A binder that settles on exposed β-strands has to solve two chemical problems at once: it must cover nonpolar side chains, and it must replace the hydrogen bonds that nearby polar groups give up when water is displaced. The bacterial citrate lyase acyl carrier protein presented such a surface to a nanobody. All structures here were computed rather than measured, so every effect on binding is a prediction.

Target sequence: MEILNNAIAGTLESSDAQVQVFPQKGELNIHVESSVMNQYGRQIKLTAENTLKQLGVTEGKLIIIDKGALECTLKARIECAVFRSCGQSETNIPWEVL

Starting nanobody: QVQLVEYGGGSVQAGGYLRLSCVASGSTDSILVTGWYRQAPGKERELVASILSSGQITYADSVKGRFTISRDNAKNTVYLQMNSLKPEDTAVYYCAAFLNTYDSDPYWGQGTQVTVSS

Folding the sequences together gives this model.
């Protein structure tokens, strides 16, 4: 998949993570902010890198604001943001994810 | 390179209002996201509101319905209208900009103090 448009998934609520994605050439550029310790920031970045690798995404900028999300929640938010960014219109977005 | 300057901080009574401005200069065409953050004494800096270049807006739960972020592209200025202020809103408010560059870190303003007394 390719990040072609700006997109957002997730919220700034407790136990959630907000993921913003932007088109950017070159390598993946991932910024992580977390309400938990810096050590969790490295784990969040690794989860993001692994999720993007599974999606076949090699380029783009991500901004991740974590409010204590479980790994599965973070993965789902990254997948949703990438899906929304792939040039699909908002009218075609499945209702399973906000 | 971007420089950010915050204006509009001050002291106000609970229930009052303030409007903050973040004026950007330099390579402003590269800005992807402008955000307002705050840092209360003894706490970590937290995101309060953000606006993407696309116009999409995000708020922290603690400020939804009370704060409004907006942008004037002609003035390179992002505003934060803060209504129904509470003592717990007391903090230094910072503007931050994420650019479409290789550097993943945002640029920060110097901050402006907001004090809400009961």
């Amino acid at each position: 998949m390719e990040i072609l448009n700006n997109a957002i998934a997730g919220t700034l609520e407790s136990s959630d993570a907000q993921v913003q994605v932007f088109p950017q050439k070159g390598e993946l550029n991932i910024h992580v902010e977390s309400s938990v310790m810096n050590q969790y920031g490295r784990q969040i970045k690794l989860t993001a890198e692994n999720t993007l690798k599974q999606l076949g995404v090699t380029e783009g900028k991500l901004i991740i604001i974590d409010k204590g999300a479980l790994e599965c929640t973070l993965k789902a938010r990254i997948e949703c943001a990438v899906f929304r960014s792939c040039g699909q219109s908002e009218t075609n977005i499945p209702w399973e994810v906000l | 390179q971007v420089q950010l300057v915050e204006y509009g901080g001050g002291s106000v009574q609970a229930g009052g209002y303030l409007r903050l401005s973040c004026v950007a200069s330099g390579s402003t065409d590269s800005i992807l996201v402008t955000g307002w953050y705050r840092q209360a004494p003894g706490k970590e800096r937290e995101l309060v509101a953000s606006i993407l270049s696309s116009g999409q807006i995000t708020y922290a739960d603690s400020v939804k319905g009370r704060f409004t972020i907006s942008r004037d592209n002609a003035k390179n200025t992002v505003y934060l209208q803060m209504n129904s202020l509470k003592p717990e809103d007391t903090a230094v408010y910072y503007c931050a900009a994420f650019l479409n560059t290789y550097d993943s870190d945002p640029y920060w303003g110097q901050g402006t103090q907001v004090t809400v007394s009961s």

Residues are numbered sequentially along each chain, not by an antibody scheme. At the outset, the binder's Leu32 and Val33 in CDR1 and Leu52 in CDR2 gathered around target Phe22, while CDR3 formed backbone hydrogen bonds to target Gln24, Asn29, His31 and Lys61. Each variant was built from, and compared with, the working design, the best one so far.

The first variant combined L52F and Q56R in CDR2 with L99F in CDR3 and was predicted to weaken binding. Leu52 and Gln56 had both rested against target Ile8. The binder now sat differently, with Phe52 against target Phe83 and Arg56 in a salt bridge with target Glu90, while position 99 lost its backbone bond to target Lys61. The new contacts apparently did not repay the loss of the old.

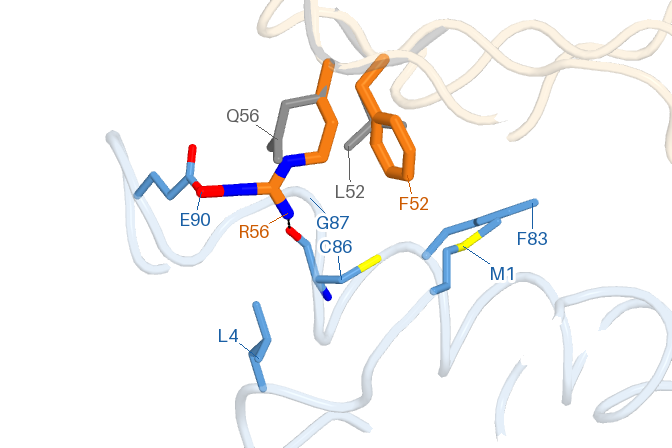
L52F and Q56R near target Phe83, Cys86 and Glu90, with the old binder overlaid on the new pose, old side chains gray, new ones orange and target residues blue. The close-ups each come from a single predicted structure, whose polar contacts are dashed; the description keeps to bonds found in a majority of the models.

Pairing S54V in CDR2 with F98H in CDR3 was also predicted to weaken binding. Val54 made fuller contact with target Asn6 than serine had, and His98 kept the phenylalanine's partners, target His31 and Ile63. A polar imidazole may be a poorer cover for isoleucine, although neither change was tested alone.

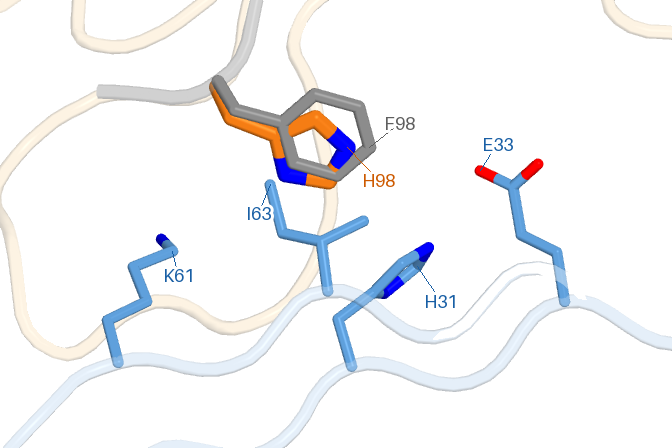
F98H beside target His31 and Ile63.

T58Y, in CDR2, was predicted to weaken binding sharply. Thr58 had touched target Leu12 and hydrogen-bonded to target Gln18; with tyrosine, the binder could not be placed reliably. The ring was probably too large for a space that suited a small polar side chain.

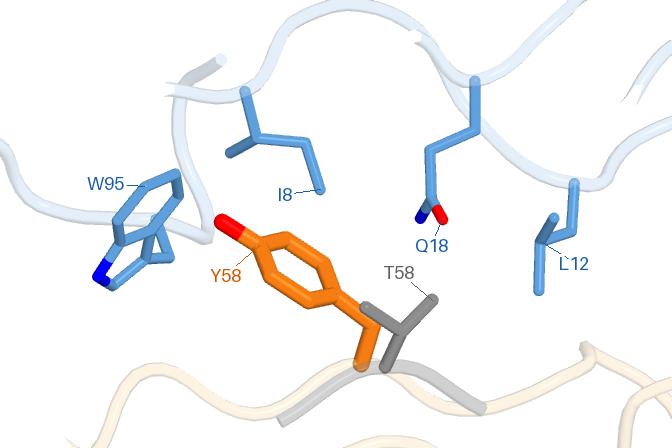
T58Y with target Ile8, Leu12 and Gln18.

Together, I57L in CDR2 and D103E in CDR3 were predicted to strengthen binding. Position 57 had no consistent target contact with either residue, position 103 kept its backbone bond to target Lys61, and binder Thr58 lost its hold on target Leu12 and Gln18. The contacts did not explain the gain. Both changes entered the working design.

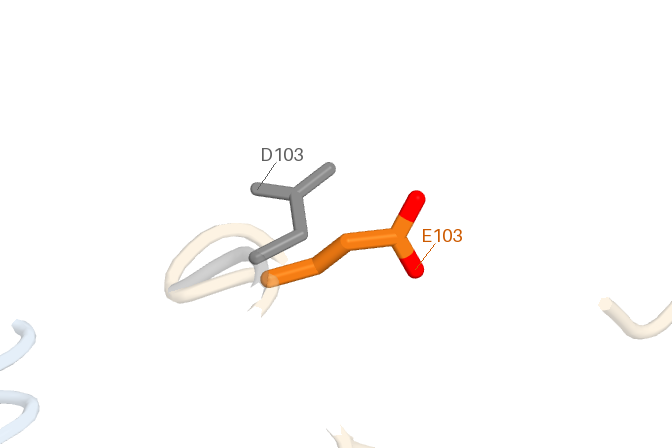
D103E, with no target residue close enough to draw.

The CDR3 change S104T was predicted to strengthen binding further and was kept. Serine had bonded to target His31 through its backbone. Threonine lay against that histidine and hydrogen-bonded to target Asn29, and binder Pro106 also came against His31. The added methyl group plausibly supplied packing surface without sacrificing the hydroxyl.

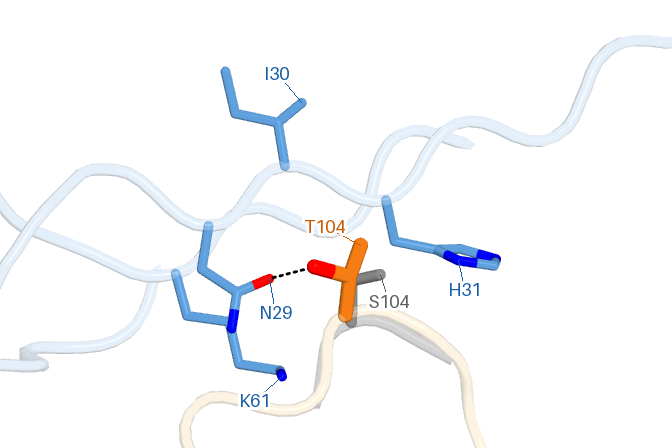
S104T among target Asn29, His31 and Lys61.

A large predicted weakening followed V33T in CDR1 with D105P in CDR3. Val33 had leaned on target Phe22, and Asp105 had hydrogen-bonded to target His31; the variant had no dependable binding orientation. A hydroxyl in a nonpolar contact or a proline constraining the loop could each have been responsible.

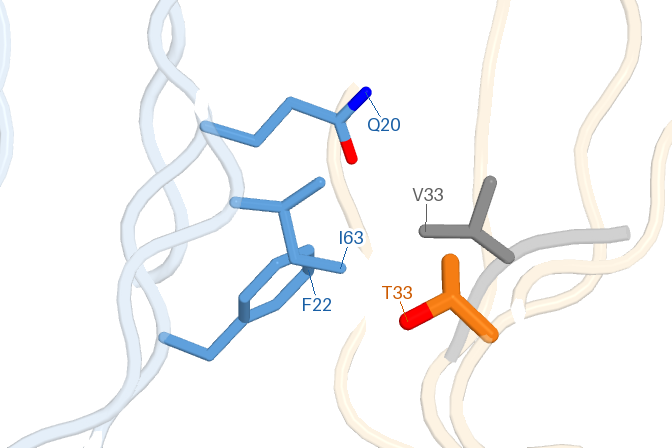
V33T near target Gln20, Phe22 and Ile63.

Two charge changes in CDR3, L99E and E103R, were predicted to weaken binding greatly. Both positions kept their backbone bonds to target Lys61, but position 103 lost one that it had by then formed with target Asn29. In the binder's framework, Tyr37 lost its hydrogen bond to target Glu33, while Arg45 gained a salt bridge there. The altered charges may have unsettled the loop's fit.

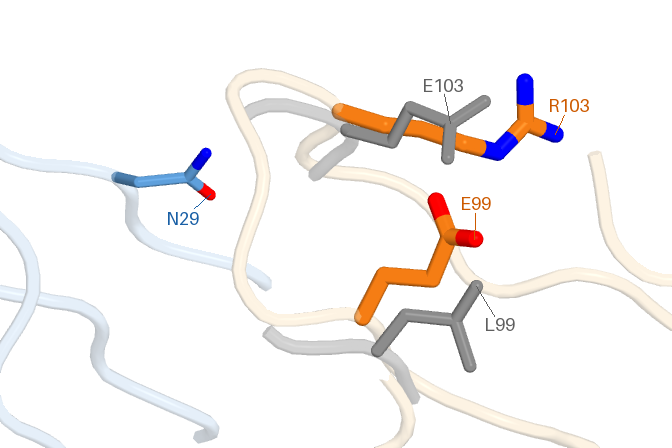
E103R and L99E, with target Asn29.

Three CDR2 changes, S50M, S54G and Y59A, were predicted to strengthen binding, and all were carried forward. Ser50 had only grazed target Gln20, whereas the long, flexible methionine reached target Ile65. Gly54 and Ala59 had marginal contacts. Elsewhere, binder Val33 met target Ile63, binder Leu52 met target Gln20, and binder Thr58 recovered its bond to target Gln18, although binder Pro106 eased away from target His31. Better nonpolar coverage was a likely cause, but no single change could be credited.

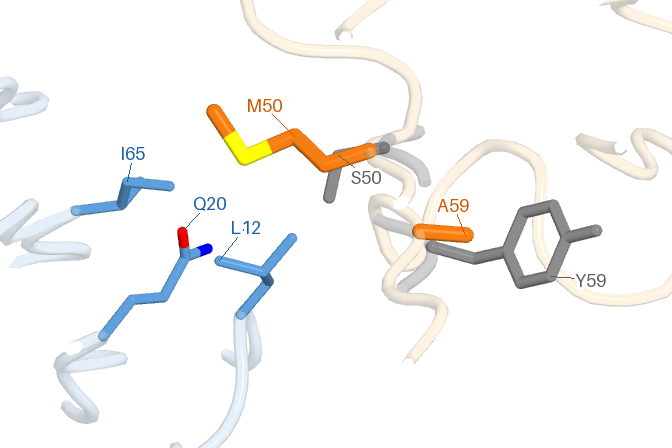
S50M and Y59A with target Leu12, Gln20 and Ile65.

With L99K and T101L in CDR3, predicted binding weakened severely. The backbone of Leu99 had bonded to target Lys61, and that of Thr101 to target Gln24 and Asn29, but the variant found no convincing placement. Repulsion between the lysines or a changed loop shape may have contributed.

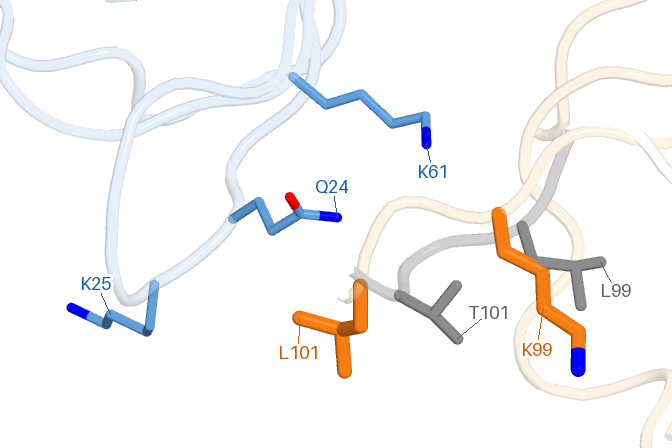
T101L and L99K laid onto the earlier pose, near target Gln24, Lys25 and Lys61.

The neighboring pair T101E and Y102F was likewise predicted to weaken binding markedly. Their backbone bonds to target Gln24 and Asn29 survived, so the contacts offered no explanation. Removing hydroxyl groups or adding a charge near target Glu27 might have been costly.

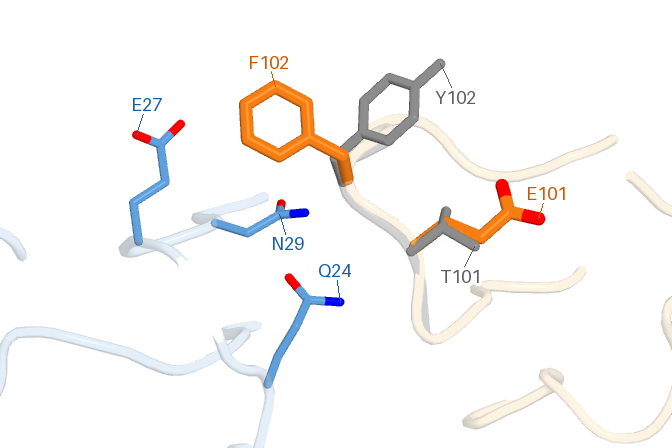
T101E and Y102F beside target Gln24, Glu27 and Asn29.

Y102F, this time with P106E in CDR3, was predicted to weaken binding by a wide margin. The binder shifted, and position 102 traded its backbone bond to target Asn29 for contact with the stretch from target Gln24 to Glu27. Binder Asp105 gained a salt bridge with target Lys61, but binder Val33, Leu99 and Asn100 lost their contacts with target Phe22, Lys61 and Gln24, respectively. The result again suggested a role for the tyrosine hydroxyl, without isolating it.

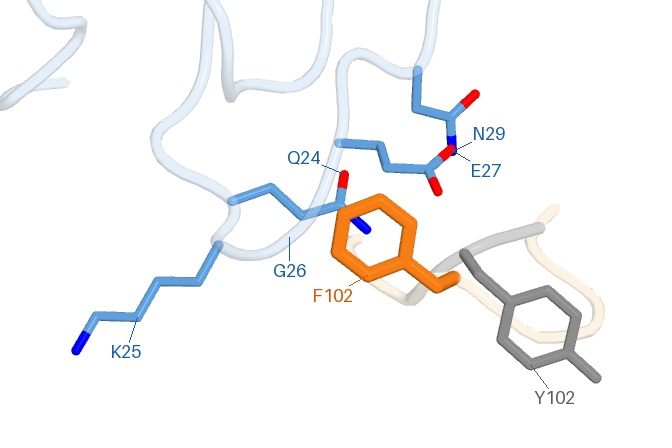
Y102F alongside target Gln24, Lys25, Gly26, Glu27 and Asn29.

Combining L52V in CDR2 with P106T in CDR3 was predicted to weaken binding substantially, and no reliable complex emerged. Leu52 had covered target Gln20 and Phe22, while Pro106 only brushed target His31. Valine may have been too short, or the proline may have been needed to shape the loop.

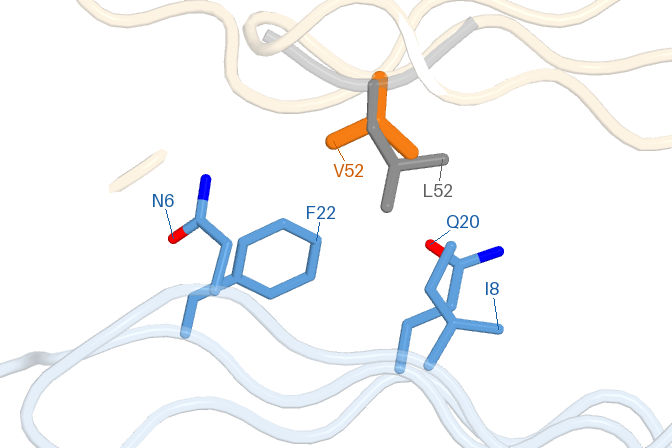
L52V near target Ile8, Gln20 and Phe22.

N100D, in CDR3, was predicted to leave binding essentially unchanged and was not adopted. Aspartate preserved the hydrogen bond to target Gln24, as might be expected of a similarly sized acceptor.

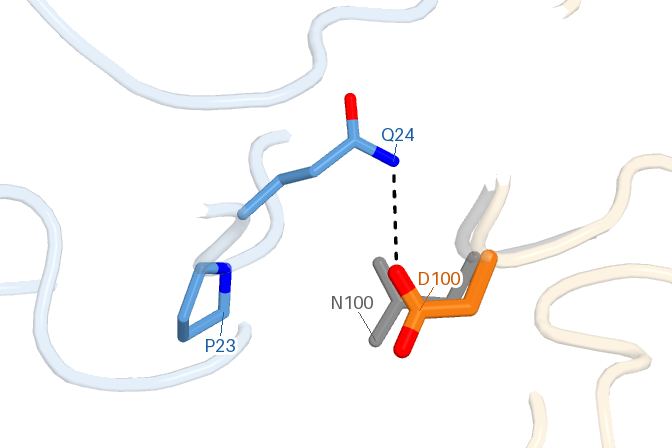
N100D next to target Pro23 and Gln24.

On its own, L99F was predicted to weaken binding. Its backbone bond to target Lys61 remained, but binder Thr104 lost a backbone bond to target His31 that was present in the working design. The ring probably disturbed the loop indirectly.

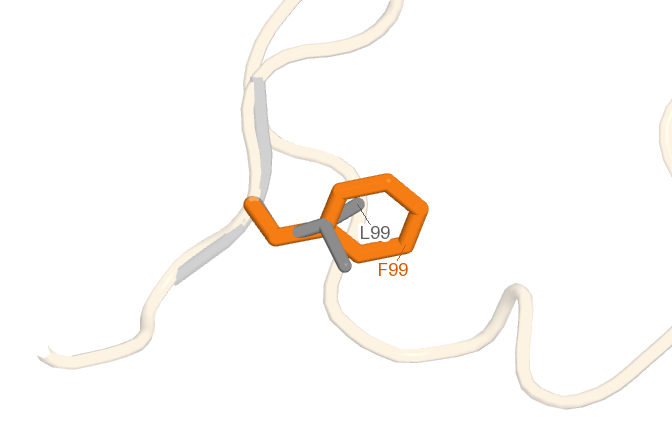
L99F, with no target residue near enough to show.

Shortening a CDR3 side chain with E103S was also predicted to weaken binding. The backbone bonds to target Asn29 and Lys61 persisted, yet neighboring binder Thr104 lost its bond to Asn29 and its packing against target His31. Glutamate may therefore have helped to position its neighbor.

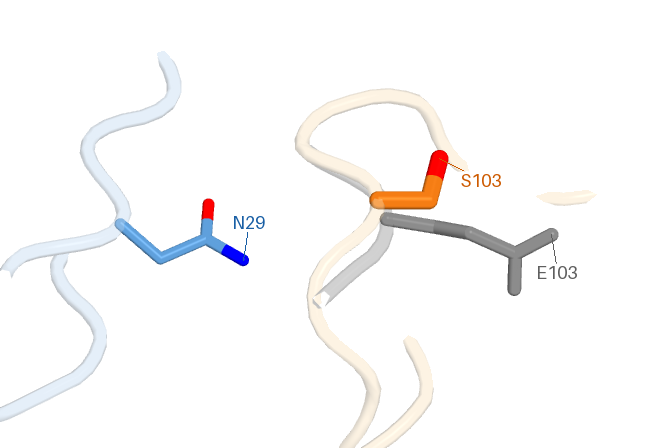
E103S near target Asn29.

A variant with V33Y, T58L and N100F, spanning all three CDRs, was predicted to weaken binding drastically and had no well-defined pose. Val33 had fitted against target Phe22 and Ile63, while Thr58 and Asn100 had hydrogen-bonded to target Gln18 and Gln24. Added bulk and the loss of polar side chains were both plausible causes.

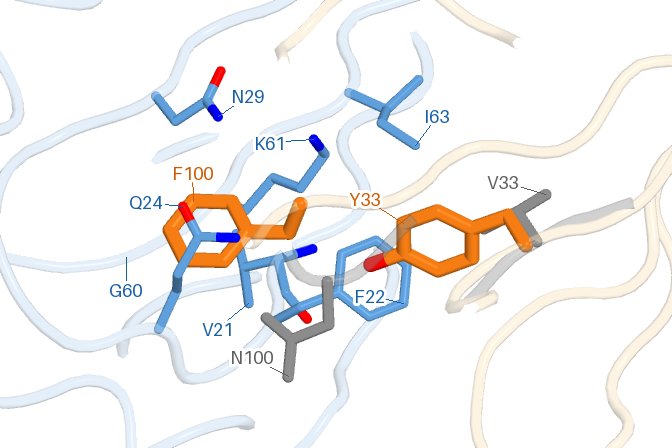
V33Y and N100F laid onto the earlier pose, near target Phe22, Gln24 and Ile63.

D105N, in CDR3, made little difference to predicted binding and was not kept. Both residues merely skimmed target His31, so the charge seemed dispensable there.

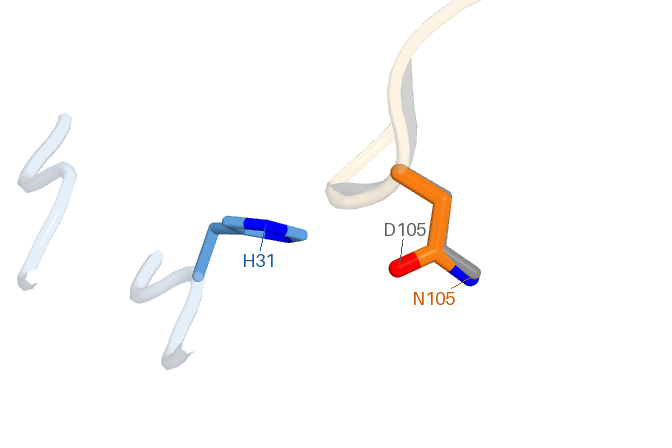
D105N beside target His31.

The best design thus carried S50M, S54G, I57L, Y59A, D103E and S104T. It had a confidently modeled interface and was predicted to bind far more strongly than the starting nanobody.

Final nanobody: QVQLVEYGGGSVQAGGYLRLSCVASGSTDSILVTGWYRQAPGKERELVAMILSGGQLTAADSVKGRFTISRDNAKNTVYLQMNSLKPEDTAVYYCAAFLNTYETDPYWGQGTQVTVSS

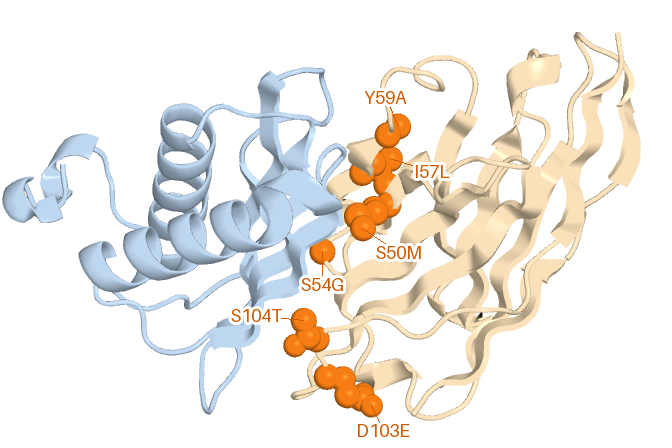
The final complex, with the target pale blue, the binder pale orange and the changed side chains as orange spheres.

For this target, the predictions favored nonpolar cover over the strands: binder Leu32, Val33 and Leu52 around target Phe22, binder Phe98 over target Ile63, and binder Leu47 and Met50 against target Ile65. They favored small hydroxyl-bearing side chains at binder positions 58 and 104, with threonines bonding to target Gln18 and Asn29, and accepted either asparagine or aspartate at 100, facing target Gln24. Much of the remaining interface was CDR3 backbone bonded to target Gln24, Asn29, His31 and Lys61, an arrangement that fared best with Leu99, Thr101, Tyr102 and Glu103. The clearest changes to avoid were tyrosine at 58, phenylalanine at 99 and serine at 103; new charges at 99 or 101 and removal of the hydroxyl at 102 were disfavored too, though only in combinations. New salt bridges did not compensate when the existing packing and hydrogen bonds were disturbed.